Tuning a minibinder against DNA phosphorothioation-associated protein 4

The starting design is an 84-residue minibinder whose three helices all touch its target, DNA phosphorothioation-associated protein 4 from Streptomycetaceae. Every structure and binding outcome here is computed rather than measured.

Target sequence: MTTEIAPPGELRVRRPKDKELLIQQLLVENDGIFSSMAEVLLFAAALGWSRGNDGKVPLDKYGEPIRFDVFKKMPTADAFIEALAVMVSPGDTEILSDSRALDRIRIFEEYANGGLAILQGELNTSRSPVAEILIDLVRDACVADRDRTSKVPSDIRKMIRPRPDWS

Starting binder: MKKILEKLKKVFGGDVDATYFVADILAEQLEKIIRKASKSKNEKLKKIAERAKKIKKEYEELFHELGGIRELIEEFLEEEKKKK

Here is the predicted structure of the unmutated complex.
Amino acid sequence: MTTEIAPPGELRVRRPKDKELLIQQLLVENDGIFSSMAEVLLFAAALGWSRGNDGKVPLDKYGEPIRFDVFKKMPTADAFIEALAVMVSPGDTEILSDSRALDRIRIFEEYANGGLAILQGELNTSRSPVAEILIDLVRDACVADRDRTSKVPSDIRKMIRPRPDWS
Amino acid sequence: MKKILEKLKKVFGGDVDATYFVADILAEQLEKIIRKASKSKNEKLKKIAERAKKIKKEYEELFHELGGIRELIEEFLEEEKKKK
Repeated sequence: MTTEIAPPGELRVRRPKDKELLIQQLLVENDGIFSSMAEVLLFAAALGWSRGNDGKVPLDKYGEPIRFDVFKKMPTADAFIEALAVMVSPGDTEILSDSRALDRIRIFEEYANGGLAILQGELNTSRSPVAEILIDLVRDACVADRDRTSKVPSDIRKMIRPRPDWS
Repeated sequence: MKKILEKLKKVFGGDVDATYFVADILAEQLEKIIRKASKSKNEKLKKIAERAKKIKKEYEELFHELGGIRELIEEFLEEEKKKK
């Protein structure tokens, strides 16, 4: 099987098959919080990124894919997917070209799968309400992200101006 | 100025943008949780909403710090382009 590049108008984001029930349970039509499957995947990928290597898990099988256009209508999502691709592809000067869009999507899928695995694990082991589990996972991500940023030297950090209403 | 840019490149490489967008995405999701839990008459859910507000505020502080770092990097990169 050779490398195939999907036509630009038919790019799709795959959903991990073994996470389909989890994704459905998180939607507002099933008394969850998320308004769409794309929102679930975006949240999961952000969560996976914050966990580093543990938050990036290759897909095995996948269910019905989502048109990439759905994610592109979410400006933060498109920029995030590009940022992920740059980070995991050091030295690849073409990773942001139009012909590489599928490669970027595949990276995003792995972070989404990793984040869904983390969320599934917490739901399987906790007696807490889903909202509290999500809040705790976001707090853990904040701690990890803050640790990542703590490497900024203090002299540089002092140059970052606070907002005027923070004094 | 060149010294500051080199320090930033050493510490962050290229992951500042990804971390910045992660903070935005996750903080927005906390806002949705707060809205849903705040509509409840259940005292336990109201306490969950208050906890979510505190965590959202912590993430907003990180988000603003990352934004400042991004602006600093963009300013230095733009100045380097003009020197070429």

The binder's second helix lays Phe21, Val22, Ile25 and Leu26 across a hydrophobic target surface that includes Phe43, Ala46, Trp49 and Phe80. Its first helix rests on the target stretch from Thr149 to Met159. Its third follows a more charged surface, passing target Asp136, Arg139, Asp145 and Arg146. Each mutant is built on the best design so far, called the baseline, and compared with it.

1. Is V11I/I55V/Y59R a predicted improvement over the starting design? No, it's a step backward. In helix 3, binder Tyr59 lies against target Val138 and Cys142 and hydrogen-bonds to Asp145. Arginine forms a salt bridge with Asp145 but gives up Val138 and a hydrogen bond to the Cys142 backbone. Binder positions 11 and 55 keep their partners, so the lost tyrosine is the likeliest cause, though it isn't tested alone.

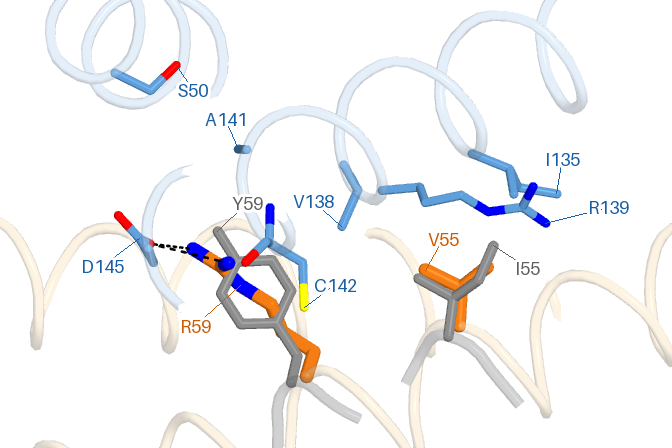
Y59R and I55V near target Ile135, Val138, Cys142 and Asp145, with old side chains gray, new ones orange and target residues blue. Each close-up shows one of several predicted models, with close polar atoms joined by dashes; the text follows the consensus of the predictions, so the two can differ.

2. Is the binder expected to bind better with L30E/E65T/I69M? No, far worse. The mutant has no reliable modelled placement, leaving only the old contacts as clues. Binder Leu30, in helix 2, sits against target Ile135 and Val138, where a carboxylate would probably be costly to bury. In helix 3, E65T removes the charge that pairs with target Arg157, and I69M alters the side chain touching Ile160.

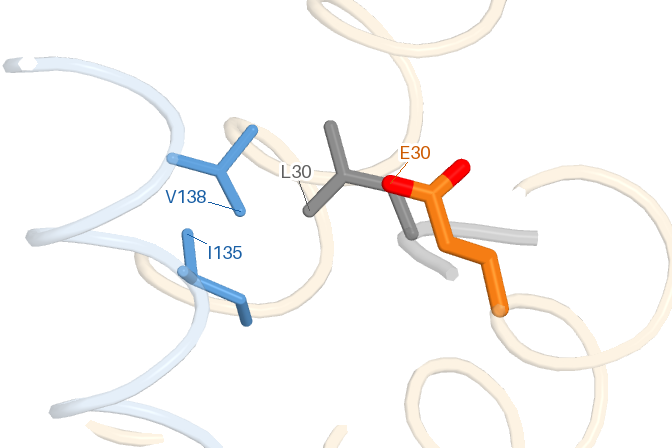
L30E laid onto the earlier design's pose, beside target Ile135 and Val138.

3. How does A18V/Y59K fare against the baseline in the predictions? It fares far worse, and no convincing complex emerges. Binder Ala18 fits against target Trp49, where a branched valine may be too bulky. Lysine at binder position 59 could pair with target Asp145, but it lacks the ring that covers Val138 and Cys142. Either mutation could be responsible.

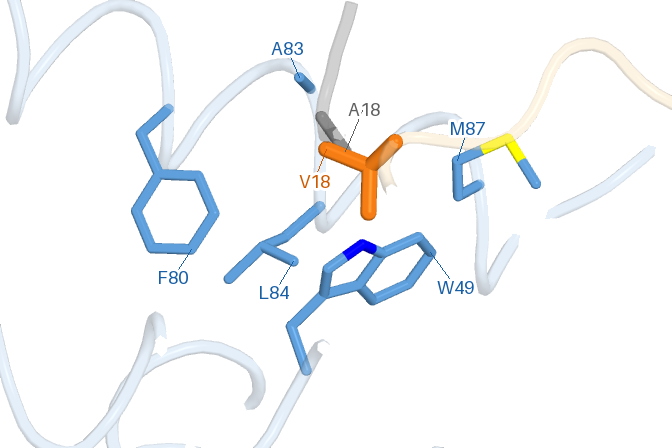
A18V laid onto the earlier design's pose, near target Trp49, Phe80, Ala83 and Met87.

4. Is predicted binding preserved, improved or reduced after R51K? Preserved. In helix 3, binder Arg51 forms a salt bridge with target Asp136 while sitting near the like-charged Arg139. Lysine does the same and also reaches Glu132 and Ile135, with no clear benefit. Either positive side chain seems to serve, and the baseline keeps arginine.

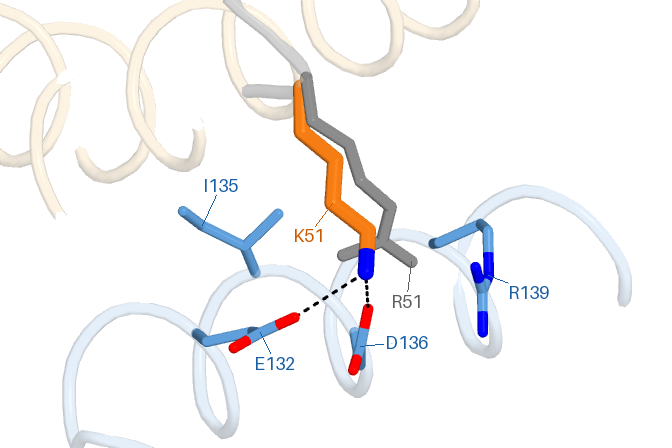
R51K among target Glu132, Ile135, Asp136 and Arg139.

5. Does E6R leave predicted binding unchanged? No, it goes up. Neither glutamate nor arginine at this helix 1 position touches the target steadily, so direct contacts don't explain the gain. A longer-range effect of reversing the charge is one possibility. E6R joins the baseline.

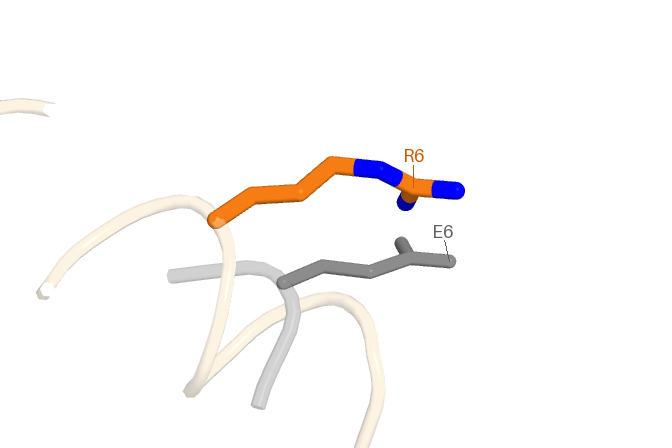
E6R, with no target residue close enough to be drawn.

6. Is D15E/V16Y predicted to improve on the new baseline? No, it's a large step backward. In the binder's loop before helix 2, Glu15 keeps aspartate's contact with target Met87, adds Trp49 and pairs with Arg148. Binder Tyr16 reaches target Thr149 and Val152, which valine does not. Meanwhile, helix 1 loses contacts with target Lys151, Pro153 and Met159, suggesting that the larger side chains disturb its seating.

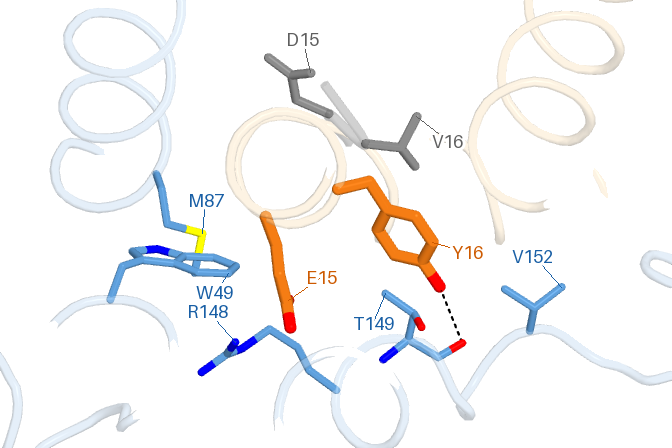
D15E and V16Y near target Trp49, Met87, Arg148, Thr149 and Val152, with the old binder laid onto the new pose.

7. Does I33L/R51N give better predicted binding? No, far worse. Leucine at binder position 33 keeps the hydrophobic contacts with the target's own Ile33, Leu134 and Ile135, and adds Ala131. The short, neutral binder Asn51, however, loses the salt bridges that arginine makes with target Glu132 and Asp136 in this baseline. Since lysine is tolerated there, the missing charge is a reasonable suspect.

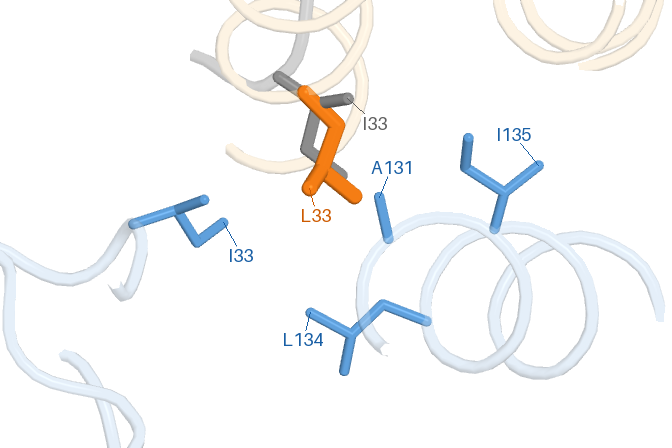
Binder mutation I33L against target Ile33, Ala131, Leu134 and Ile135.

8. How does L8S/R51L/Y59E compare in computed binding? It fares far worse. Its position on the target is uncertain, but the baseline suggests several problems. L8S removes a hydrophobic side chain from target Val152 and Ile156, and R51L takes away the partner of target Glu132 and Asp136. Y59E would put a negative charge beside target Asp145.

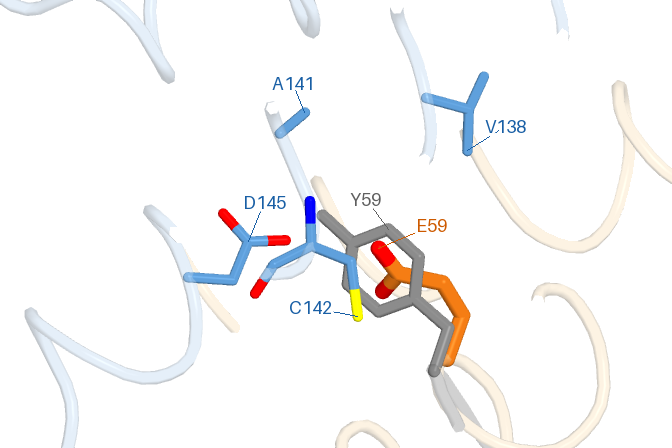
Y59E with target Val138, Ala141, Cys142 and Asp145.

9. Is modelled binding preserved, improved or reduced with Q29N/I48M/A52K? Greatly reduced. The shorter binder Asn29 still touches target Phe43 but no longer reaches Phe34. In helix 3, Met48 settles against target Ala131, Glu132 and Ile135, while Lys52 adds salt bridges to Glu132 and Asp136. Those gains look attractive, so the contacts explain little. Lost reach at position 29 or crowding at 52 may outweigh them.

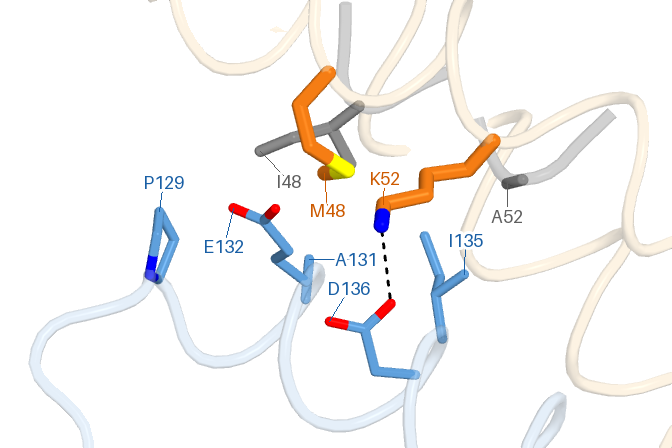
I48M and A52K beside target Ala131, Glu132, Ile135 and Asp136.

10. Does K44R/I55V/E58K leave expected binding unchanged? No, it falls sharply, and the mutant finds no dependable pose. In the baseline, these helix 3 positions meet target Pro129, the Ile135 and Arg139 pair, and Arg146, respectively. E58K may introduce repulsion from Arg146, while I55V trims a packing side chain. Their effects can't be separated here.

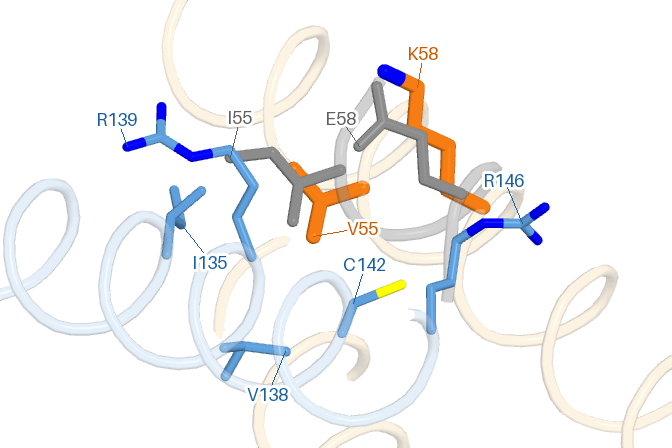
I55V and E58K with target Ile135, Arg139, Cys142 and Arg146.

11. Is F12W/E65S an improvement in the predictions? No, it's a major setback. Binder Phe12, in helix 1, nestles against target Arg148, Thr149 and Val152. Tryptophan makes no lasting contact, perhaps because its larger ring doesn't fit. In helix 3, Ser65 only grazes target Arg157, where glutamate forms a salt bridge, so both mutations give something up.

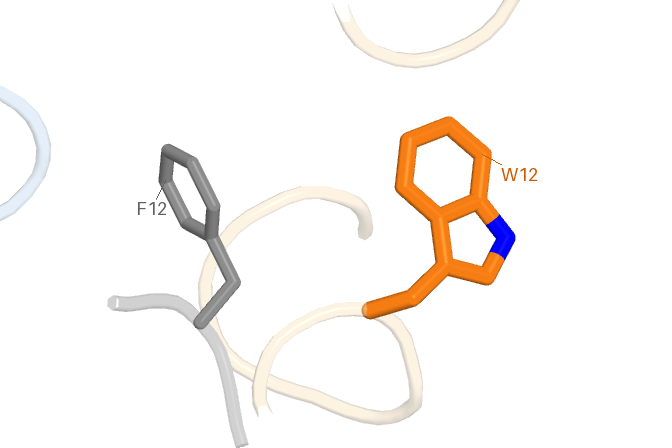
F12W with the old binder laid onto the new pose and no target residue close enough to be drawn.

12. Is the binder predicted to bind better with V22A/Q29Y/I73F? Yes, better. Binder Ala22 keeps valine's contacts with target Ala46, Trp49 and Phe80, and nearby binder Thr19 gains a hydrogen bond to Trp49. Tyr29 meets target Phe34 and Phe43 as glutamine does, but brings an aromatic ring to them. Binder position 73 has no steady contact before or after. A snugger helix 2 is plausible, though no single mutation can take the credit. All three carry forward.

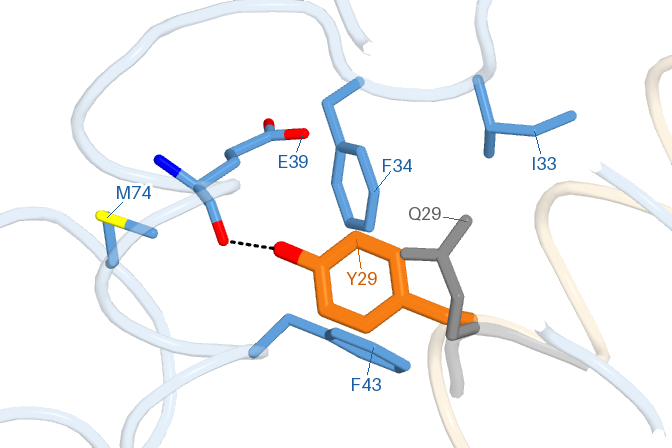
Q29Y among target Ile33, Phe34, Glu39, Phe43 and Met74.

13. How does V16Y alone fare in the predictions? It fares far worse. Neither valine nor tyrosine at this helix 2 position holds a target contact, yet binder Val11 loses target Arg148 and Lys151, and binder Ala22 loses Trp49. The ring may shift its neighbors indirectly, which also makes it a suspect in mutant 6.

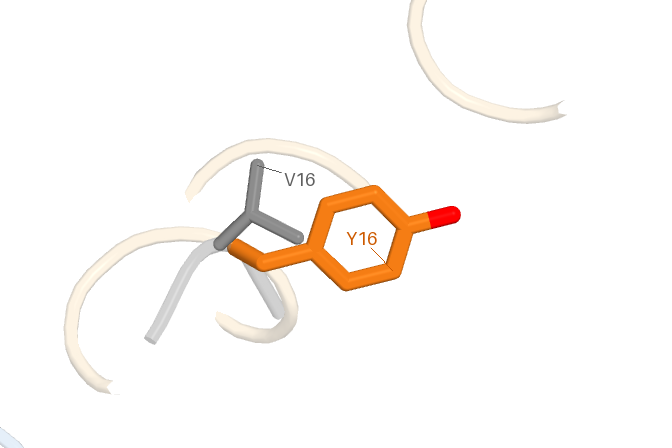
V16Y, with no target residue near enough to appear.

14. Is predicted binding preserved, improved or reduced by A22W? Sharply reduced. Tryptophan keeps target Ala46 but trades alanine's contacts with Trp49 and Phe80 for Ala141 and Asp145. Binder Thr19 and Asp24 also lose their hydrogen bonds to target Trp49 and Thr76. With valine and alanine both accommodated, the inference is that a bulky residue here wedges helix 2 out of place.

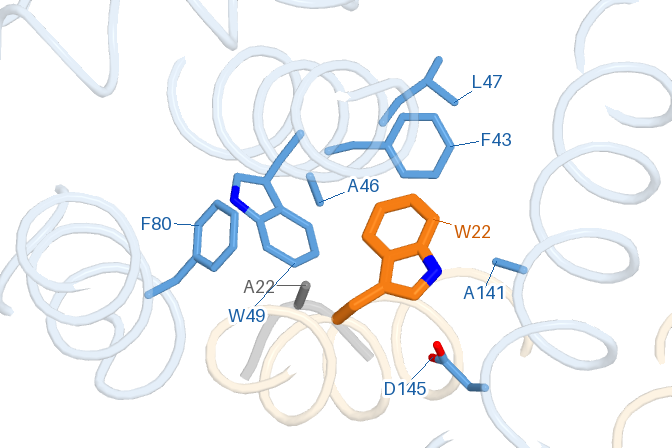
A22W among target Ala46, Trp49, Phe80, Ala141 and Asp145.

15. Does I25L/Y29W/R51M leave computed binding unchanged? No, it goes down. Binder Trp29 keeps target Phe34 and Phe43 and spreads onto Ile33, Leu134, Ile135 and Val138. However, binder Leu25 loses target Ala46, and Met51 exchanges the salt bridges with target Glu132 and Asp136 for a contact with Ile135. Broader hydrophobic coverage apparently doesn't make up for the other changes.

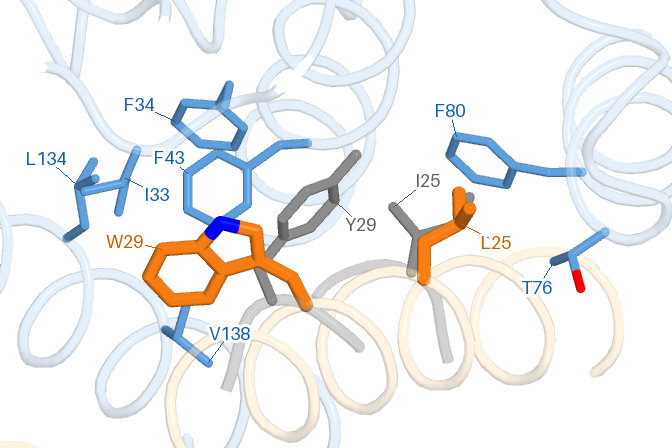
Y29W and I25L with target Phe34, Phe43, Thr76, Phe80, Leu134 and Val138.

16. Is A52E/E58Q/I69V expected to improve on the baseline? No, it's a big step backward. Light contacts along helix 3 actually firm up: binder Glu52 meets target Ile135, Gln58 has a backbone hydrogen bond with target Arg146, and Val69 touches target Val152 and Ile160. These don't explain the drop. An acid against hydrophobic Ile135 may be costly, and helix 1 also loses contacts with target Arg148 and Val152.

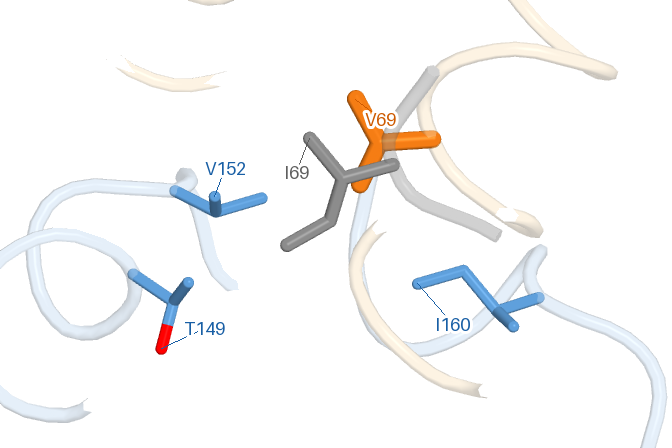
I69V beside target Thr149, Val152 and Ile160.

17. Does modelled binding get better with I4Y/A27L? Yes, it does. In helix 1, Tyr4 lies on target Ile156 and Met159, as isoleucine does, and its ring may cover them more fully. Position 27 in helix 2 has no steady target contact as either alanine or leucine, so any contribution is probably indirect. The contacts don't settle which matters, and both mutations enter the baseline.

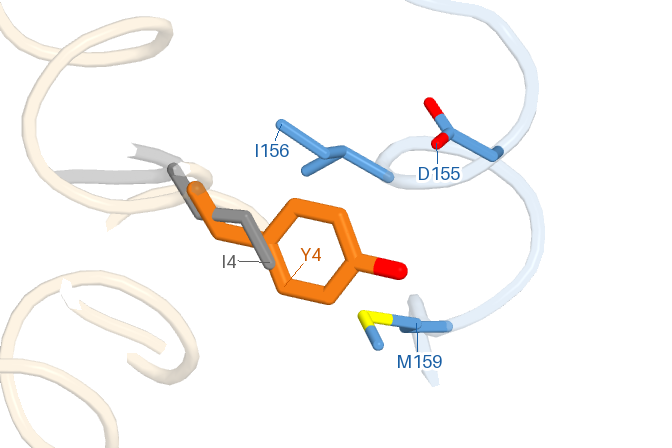
I4Y beside target Asp155, Ile156 and Met159.

18. How does T19A/K32R compare with the baseline in predicted binding? It fares about equally. In helix 2, Ala19 still touches target Trp49 but loses threonine's hydrogen bond. Binder Arg32 keeps the salt bridge with target Glu39 and adds hydrogen bonds to Ser35 and the target's Ile33 backbone. The changes may cancel, or each may matter little. Neither is kept.

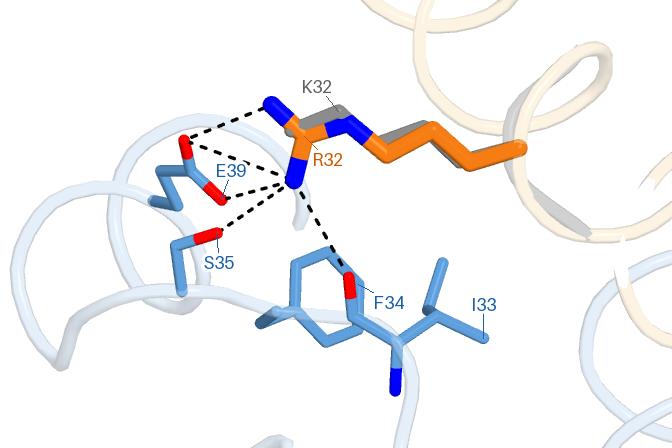
K32R with target Ile33, Phe34, Ser35 and Glu39.

The best design is mutant 17, which carries I4Y/E6R/V22A/A27L/Q29Y/I73F. It is predicted to bind far better than the start, and its interface is modelled with confidence.

Final binder: MKKYLRKLKKVFGGDVDATYFAADILLEYLEKIIRKASKSKNEKLKKIAERAKKIKKEYEELFHELGGIRELFEEFLEEEKKKK

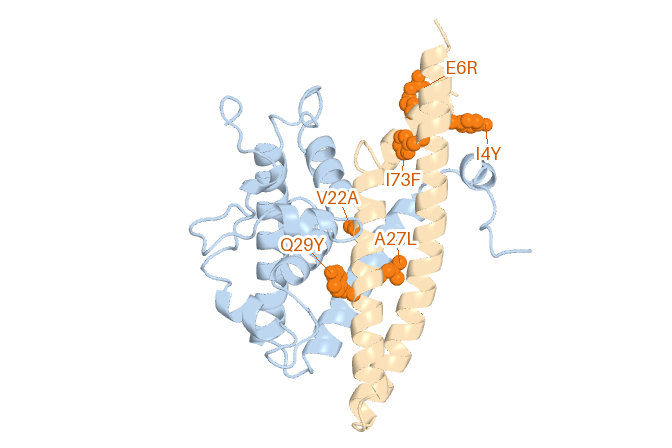
The whole final complex, with the target pale blue, the binder pale orange and side chains that differ from the start as orange spheres.

So what does this target want? The predictions favor a closely fitted, hydrophobic helix 2, with binder Phe21, Ile25 and Leu26 covering the target surface around Phe43, Ala46 and Phe80. They favor a small residue at binder position 22, and possibly at 18, with tyrosine at 29 against target Phe34 and Phe43. On helix 1, the best design uses Tyr4, Leu8, Val11 and Phe12 to cover the target stretch from Arg148 to Met159.

Along helix 3, the predictions favor matched charges: arginine or lysine at 51 facing target Glu132 and Asp136, and glutamates at 58 and 65 facing target Arg146 and Arg157. Binder Tyr59 supplies both packing and a hydrogen bond to target Asp145. Much of this is inferred from combined mutations, whereas binder Arg6 helps on its own, without a steady contact.

The clearest things to avoid are tyrosine at binder position 16 and tryptophan at 22. Charged residues at 30, 52 or 59, neutral ones at 51 and tryptophan at 12 also appear only in mutants predicted to bind less well. Extra contacts at one spot are no guarantee of progress, so check that the rest of the interface stays seated.